# Editing a nanobody against a Pleomorphomonas GST-domain protein

The starting design was a 114-residue nanobody (VHH) that set all three of its binding loops, the CDRs, against a GST N-terminal domain-containing protein from Pleomorphomonas.

Target sequence: MSLISENPVLFVKHGCPFCLKVRLYLLEAGLIDTVTLRESRSPEEEDAMKAELSPHLAKVSYPTLRLGDTYMTESDDIIAHFVKEGGPAPAQLPTFQAYVDGPFKQLLALYKENAELKQGA

Starting nanobody: QVQLVESGGGLVQAGGSLRLSCAASGSISSATGAGWYRQAPGKQRELVAAIDFMGTINYADSVKGRFTLSRDNAKNTVYLQMNSLKPEDTAVYYCNVERDNEYWGQGTQVTVSS

Modelled complex:
Amino acid sequence: MSLISENPVLFVKHGCPFCLKVRLYLLEAGLIDTVTLRESRSPEEEDAMKAELSPHLAKVSYPTLRLGDTYMTESDDIIAHFVKEGGPAPAQLPTFQAYVDGPFKQLLALYKENAELKQGA
Amino acid sequence: QVQLVESGGGLVQAGGSLRLSCAASGSISSATGAGWYRQAPGKQRELVAAIDFMGTINYADSVKGRFTLSRDNAKNTVYLQMNSLKPEDTAVYYCNVERDNEYWGQGTQVTVSS
Repeated sequence: MSLISENPVLFVKHGCPFCLKVRLYLLEAGLIDTVTLRESRSPEEEDAMKAELSPHLAKVSYPTLRLGDTYMTESDDIIAHFVKEGGPAPAQLPTFQAYVDGPFKQLLALYKENAELKQGA
Repeated sequence: QVQLVESGGGLVQAGGSLRLSCAASGSISSATGAGWYRQAPGKQRELVAAIDFMGTINYADSVKGRFTLSRDNAKNTVYLQMNSLKPEDTAVYYCNVERDNEYWGQGTQVTVSS
């Protein structure tokens, strides 16, 4: 019996920093070509992706990794999946670390500050 | 996906203390936020205390000096120590954890009798 697996599918949204976190890990780990990337760049593409994902997720979010019949959310859990499958530890990837410790953190801090200003928090 | 289970609520006399615990089914060490909110009947849910990803703890003015938020990453648990409780603290207390997505517990009732 031959076991042939389809590539995992990574569903991403354009401009999403959590999606970039996963993509950067895979690129620096040398794993990007083991994944089929689906990116939403328009409302129509997003609607199509939501239609595929919504039966399988309580709440559609990005990134989402499809592994056969299983759908996995949370960027850190997705990265942990590839590490468990033999990928390098994130701590060993200097460009990845520069992103998560720098611009990624700064962007999250700015998003939080902006949300607080809008709500009068 | 992360599931959150609150415990430690109950009935207490004014001036008393309670400690709330929130156990997460997954890692919270990389969470962008973790903390507690509360909702009294007929009111909006409001922030009580939260830790951000930089380790800064923010408290509502009404609880500052009386409540202490802490986290144990090894146990994936967030704690809220509530001292000098007042009847105004009566509410359902909800655990909140933010990762890529936001997760909420089902809530634990805290009732402070005068």

All structures and outcomes here were computed, and none was checked by experiment. Residues are numbered sequentially along each chain, without an antibody numbering scheme.

CDR3 gathered around an acidic patch. Its R99 formed salt bridges with target E74 and D77, while D100 lay against target F18 and hydrogen-bonded to target E74 and S75. Binder N101 and Y103 also hydrogen-bonded to target E74. In CDR1, S30 hydrogen-bonded to target D76 and T32 touched target L108. In CDR2, F53 rested on a helical surface formed by target K105, L108 and A109.

Each round edited the binder and was compared with the parent, the best design up to that point.

## Round 1: N101S and Y103S

With N101S and Y103S in place, the target was predicted to be engaged worse than by the parent. Binder S101 kept one hydrogen bond to target E74 but lost the backbone bond there and the bond to target S61. Binder S103 made no lasting contact. Serine was probably too short to preserve this CDR3 network.

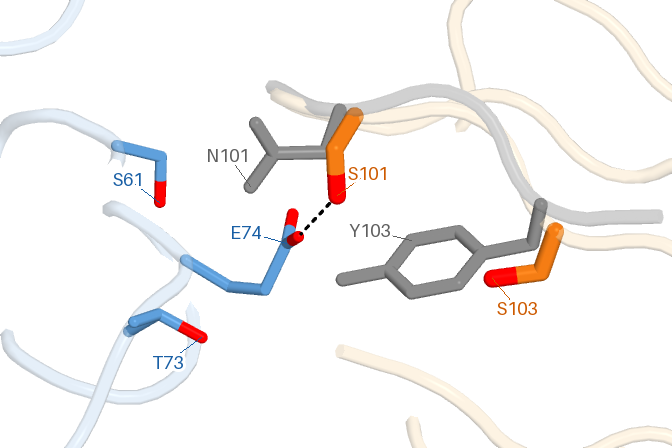
N101S and Y103S near target S61, T73 and E74, with old side chains gray, new ones orange and target residues blue. The close-ups each come from a single predicted structure, whose polar contacts are dashed; the text goes by what most predictions agree on, which may be fewer bonds.

## Round 2: F53W and R99N

Due to F53W and R99N, the modelled interaction was severely undermined. The nanobody could no longer be placed reliably. Neutral asparagine cannot replace arginine's salt bridges to target E74 and D77, and tryptophan may have crowded the target helix, so either edit could have been responsible.

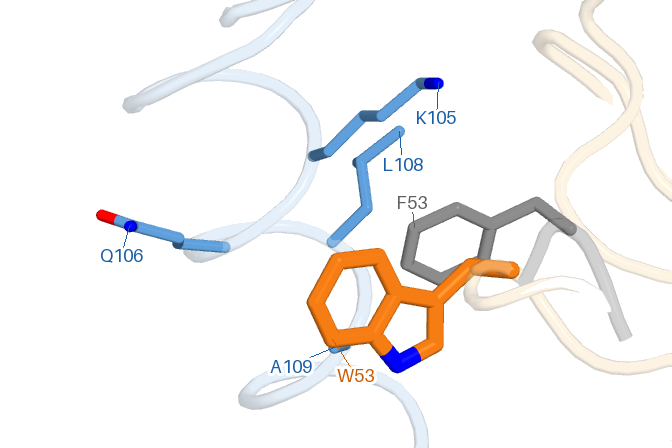
F53W beside target K105, L108 and A109.

## Round 3: S30P and Y103W

For S30P and Y103W, the predicted binding verdict was unfavorable. Proline, lacking serine's hydroxyl, lost the bond to target D76, and binder T32 left target L108. Binder W103 still hydrogen-bonded to target E74 and now touched target K59. Other gains, including a bond from binder Q1 to target T73, apparently did not compensate.

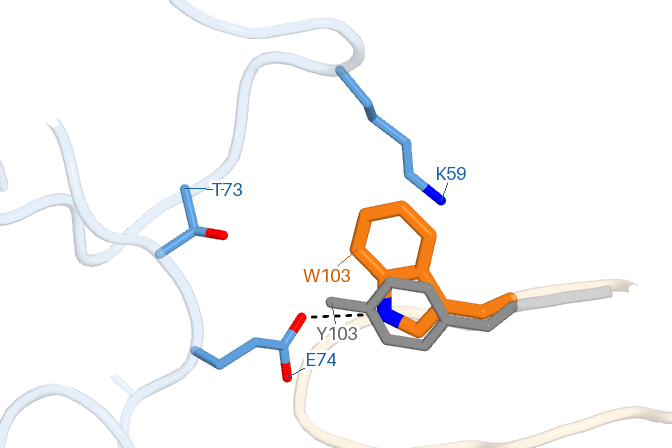
Y103W beside target K59, T73 and E74.

## Round 4: R99G and D100V

With R99G and D100V in place, predicted engagement was far worse than the parent's, and no dependable pose emerged. Glycine removed the positive charge facing the acidic patch, while valine offered no side-chain hydrogen bond to target S75. Together they probably stripped CDR3 of its anchor.

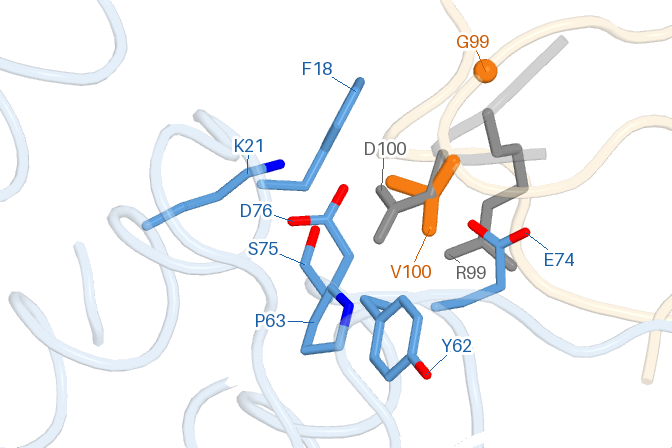
R99G and D100V laid onto the parent's pose, near target F18, E74 and S75.

## Round 5: S30R and N101R

S30R and N101R greatly undermined the computed interaction, leaving the binder's placement uncertain. Arginine might seem suited to target D76 and E74, but the parent met them with small hydrogen-bonding groups. The longer side chains may not have fitted, despite their complementary charge.

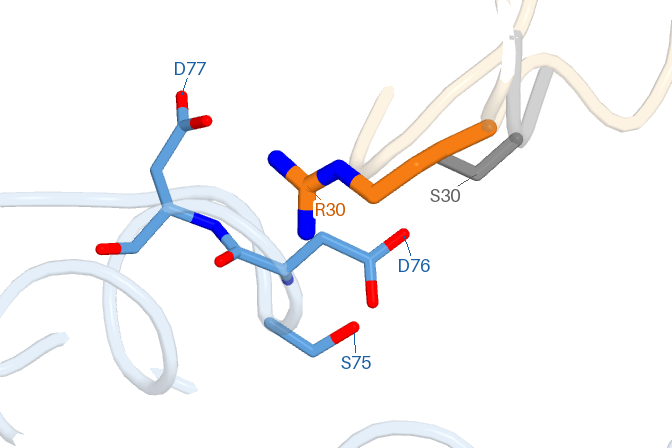
S30R laid onto the parent's pose, near target S75, D76 and D77.

## Round 6: F53L and Y103F

For F53L and Y103F, the predicted verdict was neutral, and the parent was retained. Leucine still covered target K105 and L108, though not A109. Phenylalanine lost tyrosine's hydrogen bond but stayed against target E74, suggesting that the hydroxyl at binder position 103 was dispensable.

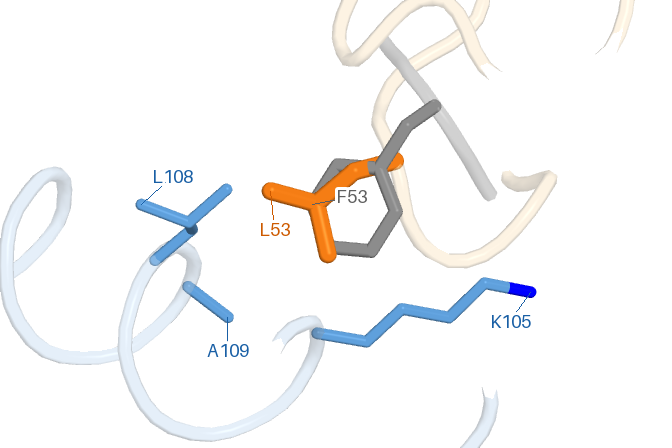
F53L beside target K105, L108 and A109.

## Round 7: T32G and D100K

With T32G and D100K, the target was expected to be engaged far less well, and no trustworthy pose was found. Glycine removed the side chain touching target L108. Lysine relieved the like-charge pairing of binder D100 with target E74, but probably could not reproduce aspartate's close hydrogen bonding to target S75.

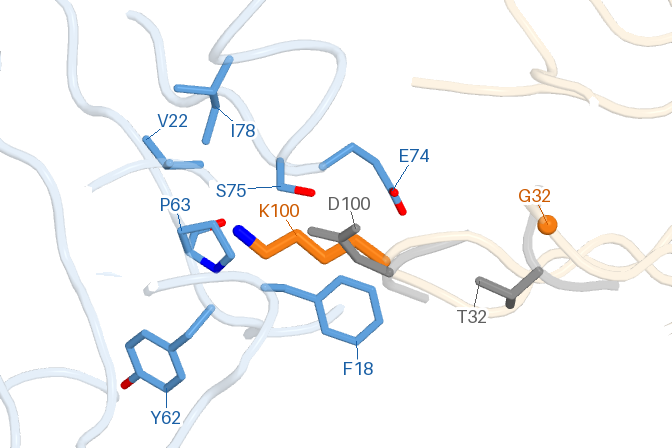
D100K and T32G laid onto the parent's pose, near target F18, E74 and S75.

## Round 8: T32P and F53M

T32P and F53M left the modelled interaction essentially undisturbed, and neither was carried forward. Proline lost steady contact with target L108, while methionine lay along target K105 and L108. As in round 6, a nonaromatic hydrophobic side chain seemed adequate at binder position 53.

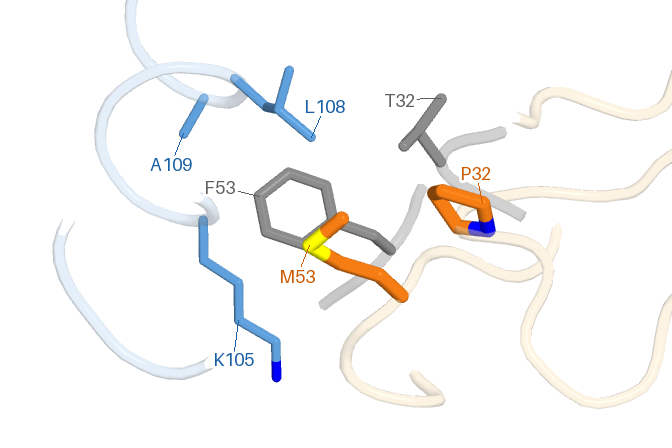
F53M and T32P near target K105, L108 and A109.

## Round 9: D52E and R99H

The computed verdict on D52E and R99H was strongly unfavorable, with no reliable placement. In the parent, D52 of CDR2 only grazed target K112, and glutamate preserved its charge. Histidine was the likelier cause, being shorter than arginine and mostly uncharged, a poor match for target E74 and D77.

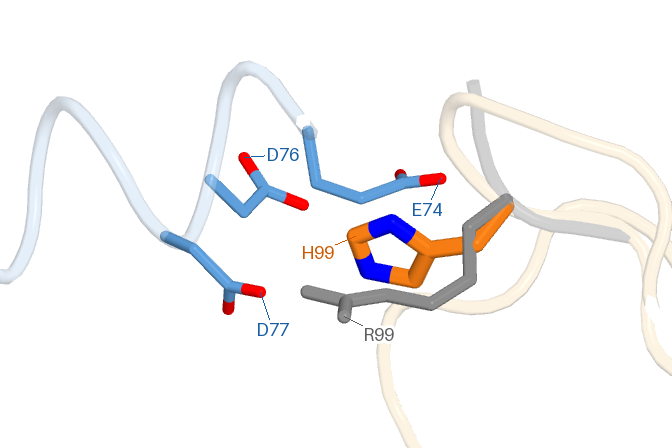
R99H laid onto the parent's pose, near target E74, D76 and D77.

## Round 10: F53Y and D100T

With F53Y and D100T in place, predicted engagement fell far below the parent's, and the pose became uncertain. Threonine can hydrogen-bond, but may not have matched aspartate's bonding to both the backbone and side chain of target S75. The effect of tyrosine's added hydroxyl near target L108 could not be separated from this.

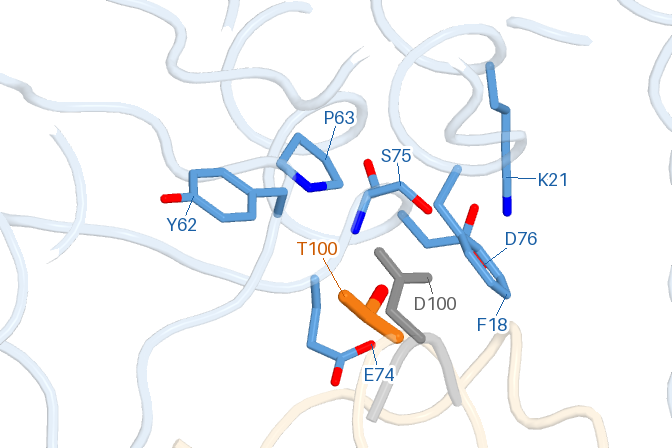
D100T laid onto the parent's pose, near target F18, E74 and S75.

## Round 11: T32I and M54E

Due to T32I and M54E, the predicted interaction was reinforced, and this variant became the parent. Isoleucine kept the contact with target L108 and also reached target F18, plausibly burying more hydrophobic surface. Binder M54 had lacked a steady partner, whereas E54 brushed the oppositely charged target K112. Either edit, or both, could have supplied the gain.

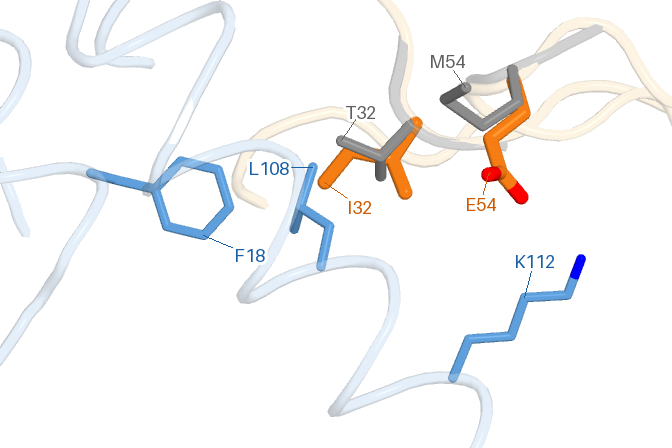
T32I and M54E near target F18, L108 and K112.

## Round 12: D52Y and R99Y

For D52Y and R99Y, the predicted verdict was heavily unfavorable, and the binder had no convincing pose. In the new parent, binder D52 formed a salt bridge with target K112. Two neutral tyrosines thus removed charge pairing both there and at target E74 and D77, a likely reason for the loss.

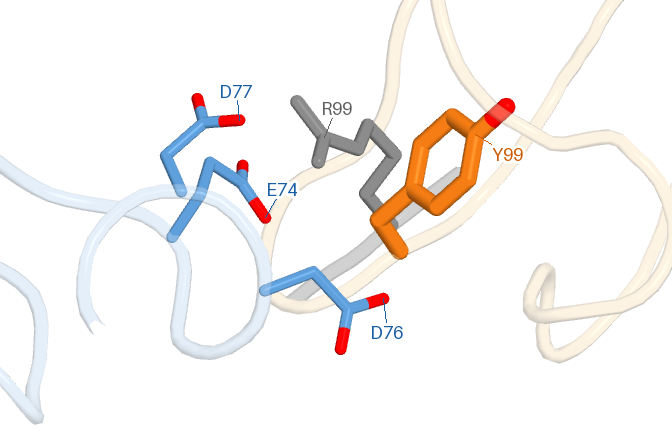
R99Y near target E74, D76 and D77.

## Round 13: D52W and N101H

With D52W and N101H in place, modelled engagement was far worse than the parent's. Tryptophan touched target K112 without a salt bridge. Histidine rested on target S61 and bonded to the backbone of target Y62, but lost asparagine's hydrogen bonds to target S61 and E74. New contacts elsewhere, with target Y111, K112 and E116, seemed a poor exchange for the original polar pairings.

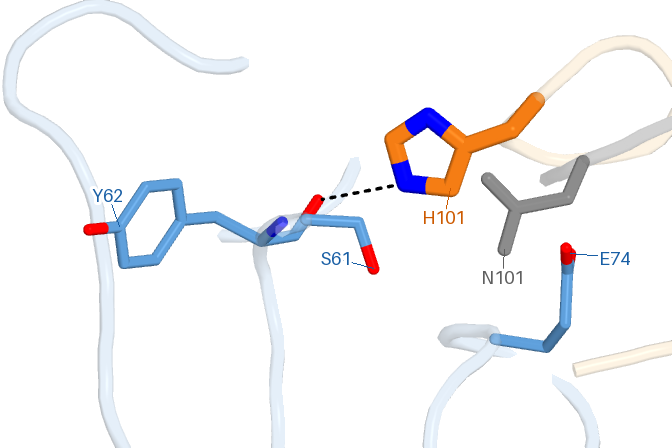
N101H beside target S61, Y62 and E74.

## Round 14: S30E and R99K

S30E and R99K sharply undermined the predicted interaction, and the pose was unresolved. Glutamate put a negative charge where serine had bonded to target D76, inviting repulsion. Lysine stayed positive but lacked arginine's broad guanidinium group, which may be needed to span target E74 and D77.

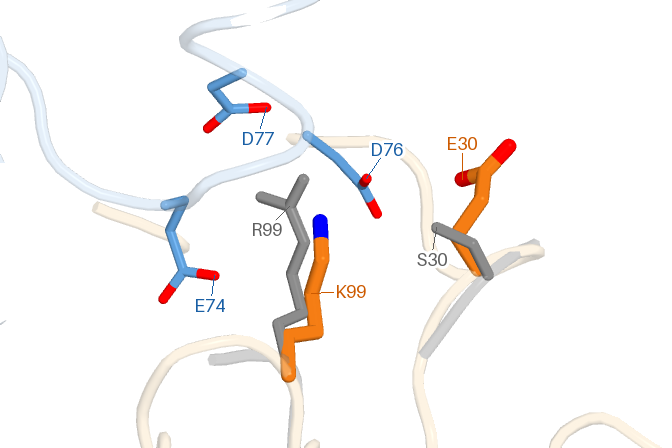
R99K and S30E laid onto the parent's pose, near target E74, D76 and D77.

## Round 15: D52F and R99H

The computed verdict on D52F and R99H was strongly unfavorable, again without a dependable pose. Phenylalanine could not form a salt bridge with target K112, and histidine was ill suited to the acidic patch. As in round 12, both charged attachments were probably lost.

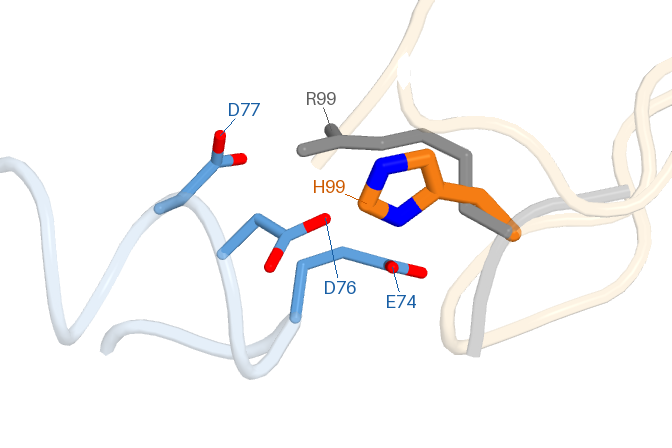
R99H laid onto the parent's pose, near target E74, D76 and D77.

## Round 16: N58K and E98R

With N58K and E98R in place, the target was predicted to be engaged better than by the parent, and both edits were carried forward. Neither original residue had a steady contact. Afterwards, K58 in CDR2 only skimmed target E116, and R98 in CDR3 still had no partner. The contacts did not explain the gain, although added positive charge may have favored the acidic site from a distance.

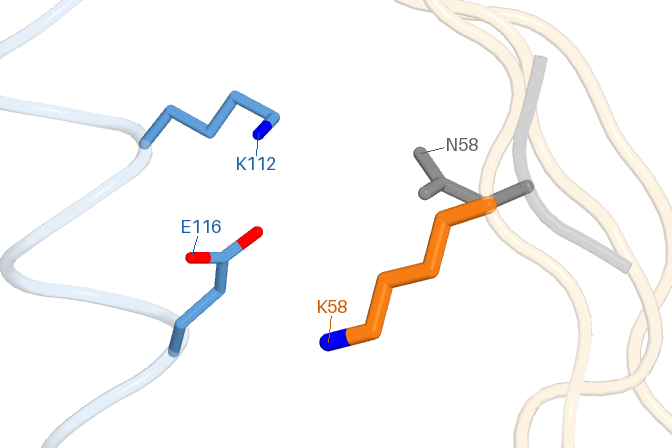
N58K near target K112 and E116.

## Round 17: D52L and Y103R

Due to D52L and Y103R, the modelled interaction was greatly undermined. Leucine gave up the salt bridge and scarcely reached target K112. Arginine, despite its charge, did not take over tyrosine's contacts with target E74, and binder Q1 lost the backbone hydrogen bond it had made to target T73 in the parent.

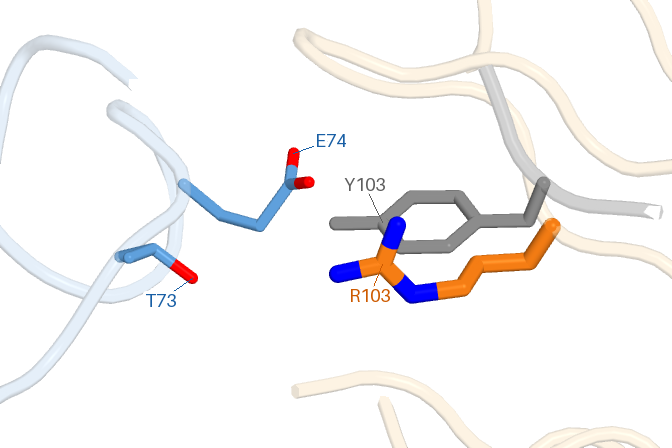
Y103R near target T73 and E74.

## The final design

The best design came from round 16 and carried T32I, M54E, N58K and E98R. It was predicted to bind far better than the start, with a confidently modelled interface.

Final nanobody: QVQLVESGGGLVQAGGSLRLSCAASGSISSAIGAGWYRQAPGKQRELVAAIDFEGTIKYADSVKGRFTLSRDNAKNTVYLQMNSLKPEDTAVYYCNVRRDNEYWGQGTQVTVSS

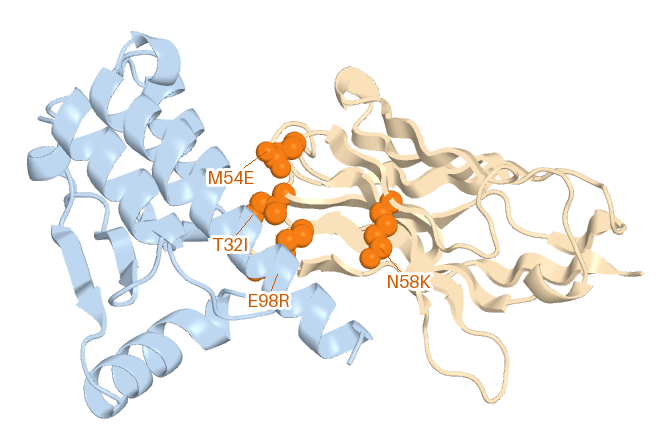
The final complex, with the target pale blue, the binder pale orange and side chains that differ from the start as orange spheres.

## What this target wants from a binder

The predictions favored a CDR3 fitted around target E74, S75 and D77: arginine at binder position 99 for salt bridges, aspartate at 100 and asparagine at 101 for hydrogen bonds, and tyrosine or phenylalanine at 103 for packing. They also favored serine at binder position 30, facing target D76, and aspartate at 52, facing target K112.

Hydrophobic positions were more forgiving. Binder position 53 accepted phenylalanine, leucine or methionine, and isoleucine at 32, spanning target F18 and L108, belonged to an improving pair. Both predicted gains included charge changes at peripheral binder positions: negative at 54, positive at 58 and 98.

The predictions argued against replacing binder D52, R99 or D100, since every variant that did so fared far worse, although paired edits left individual blame uncertain. They also discouraged swapping established hydrogen-bonding residues for arginine merely because the target is acidic there.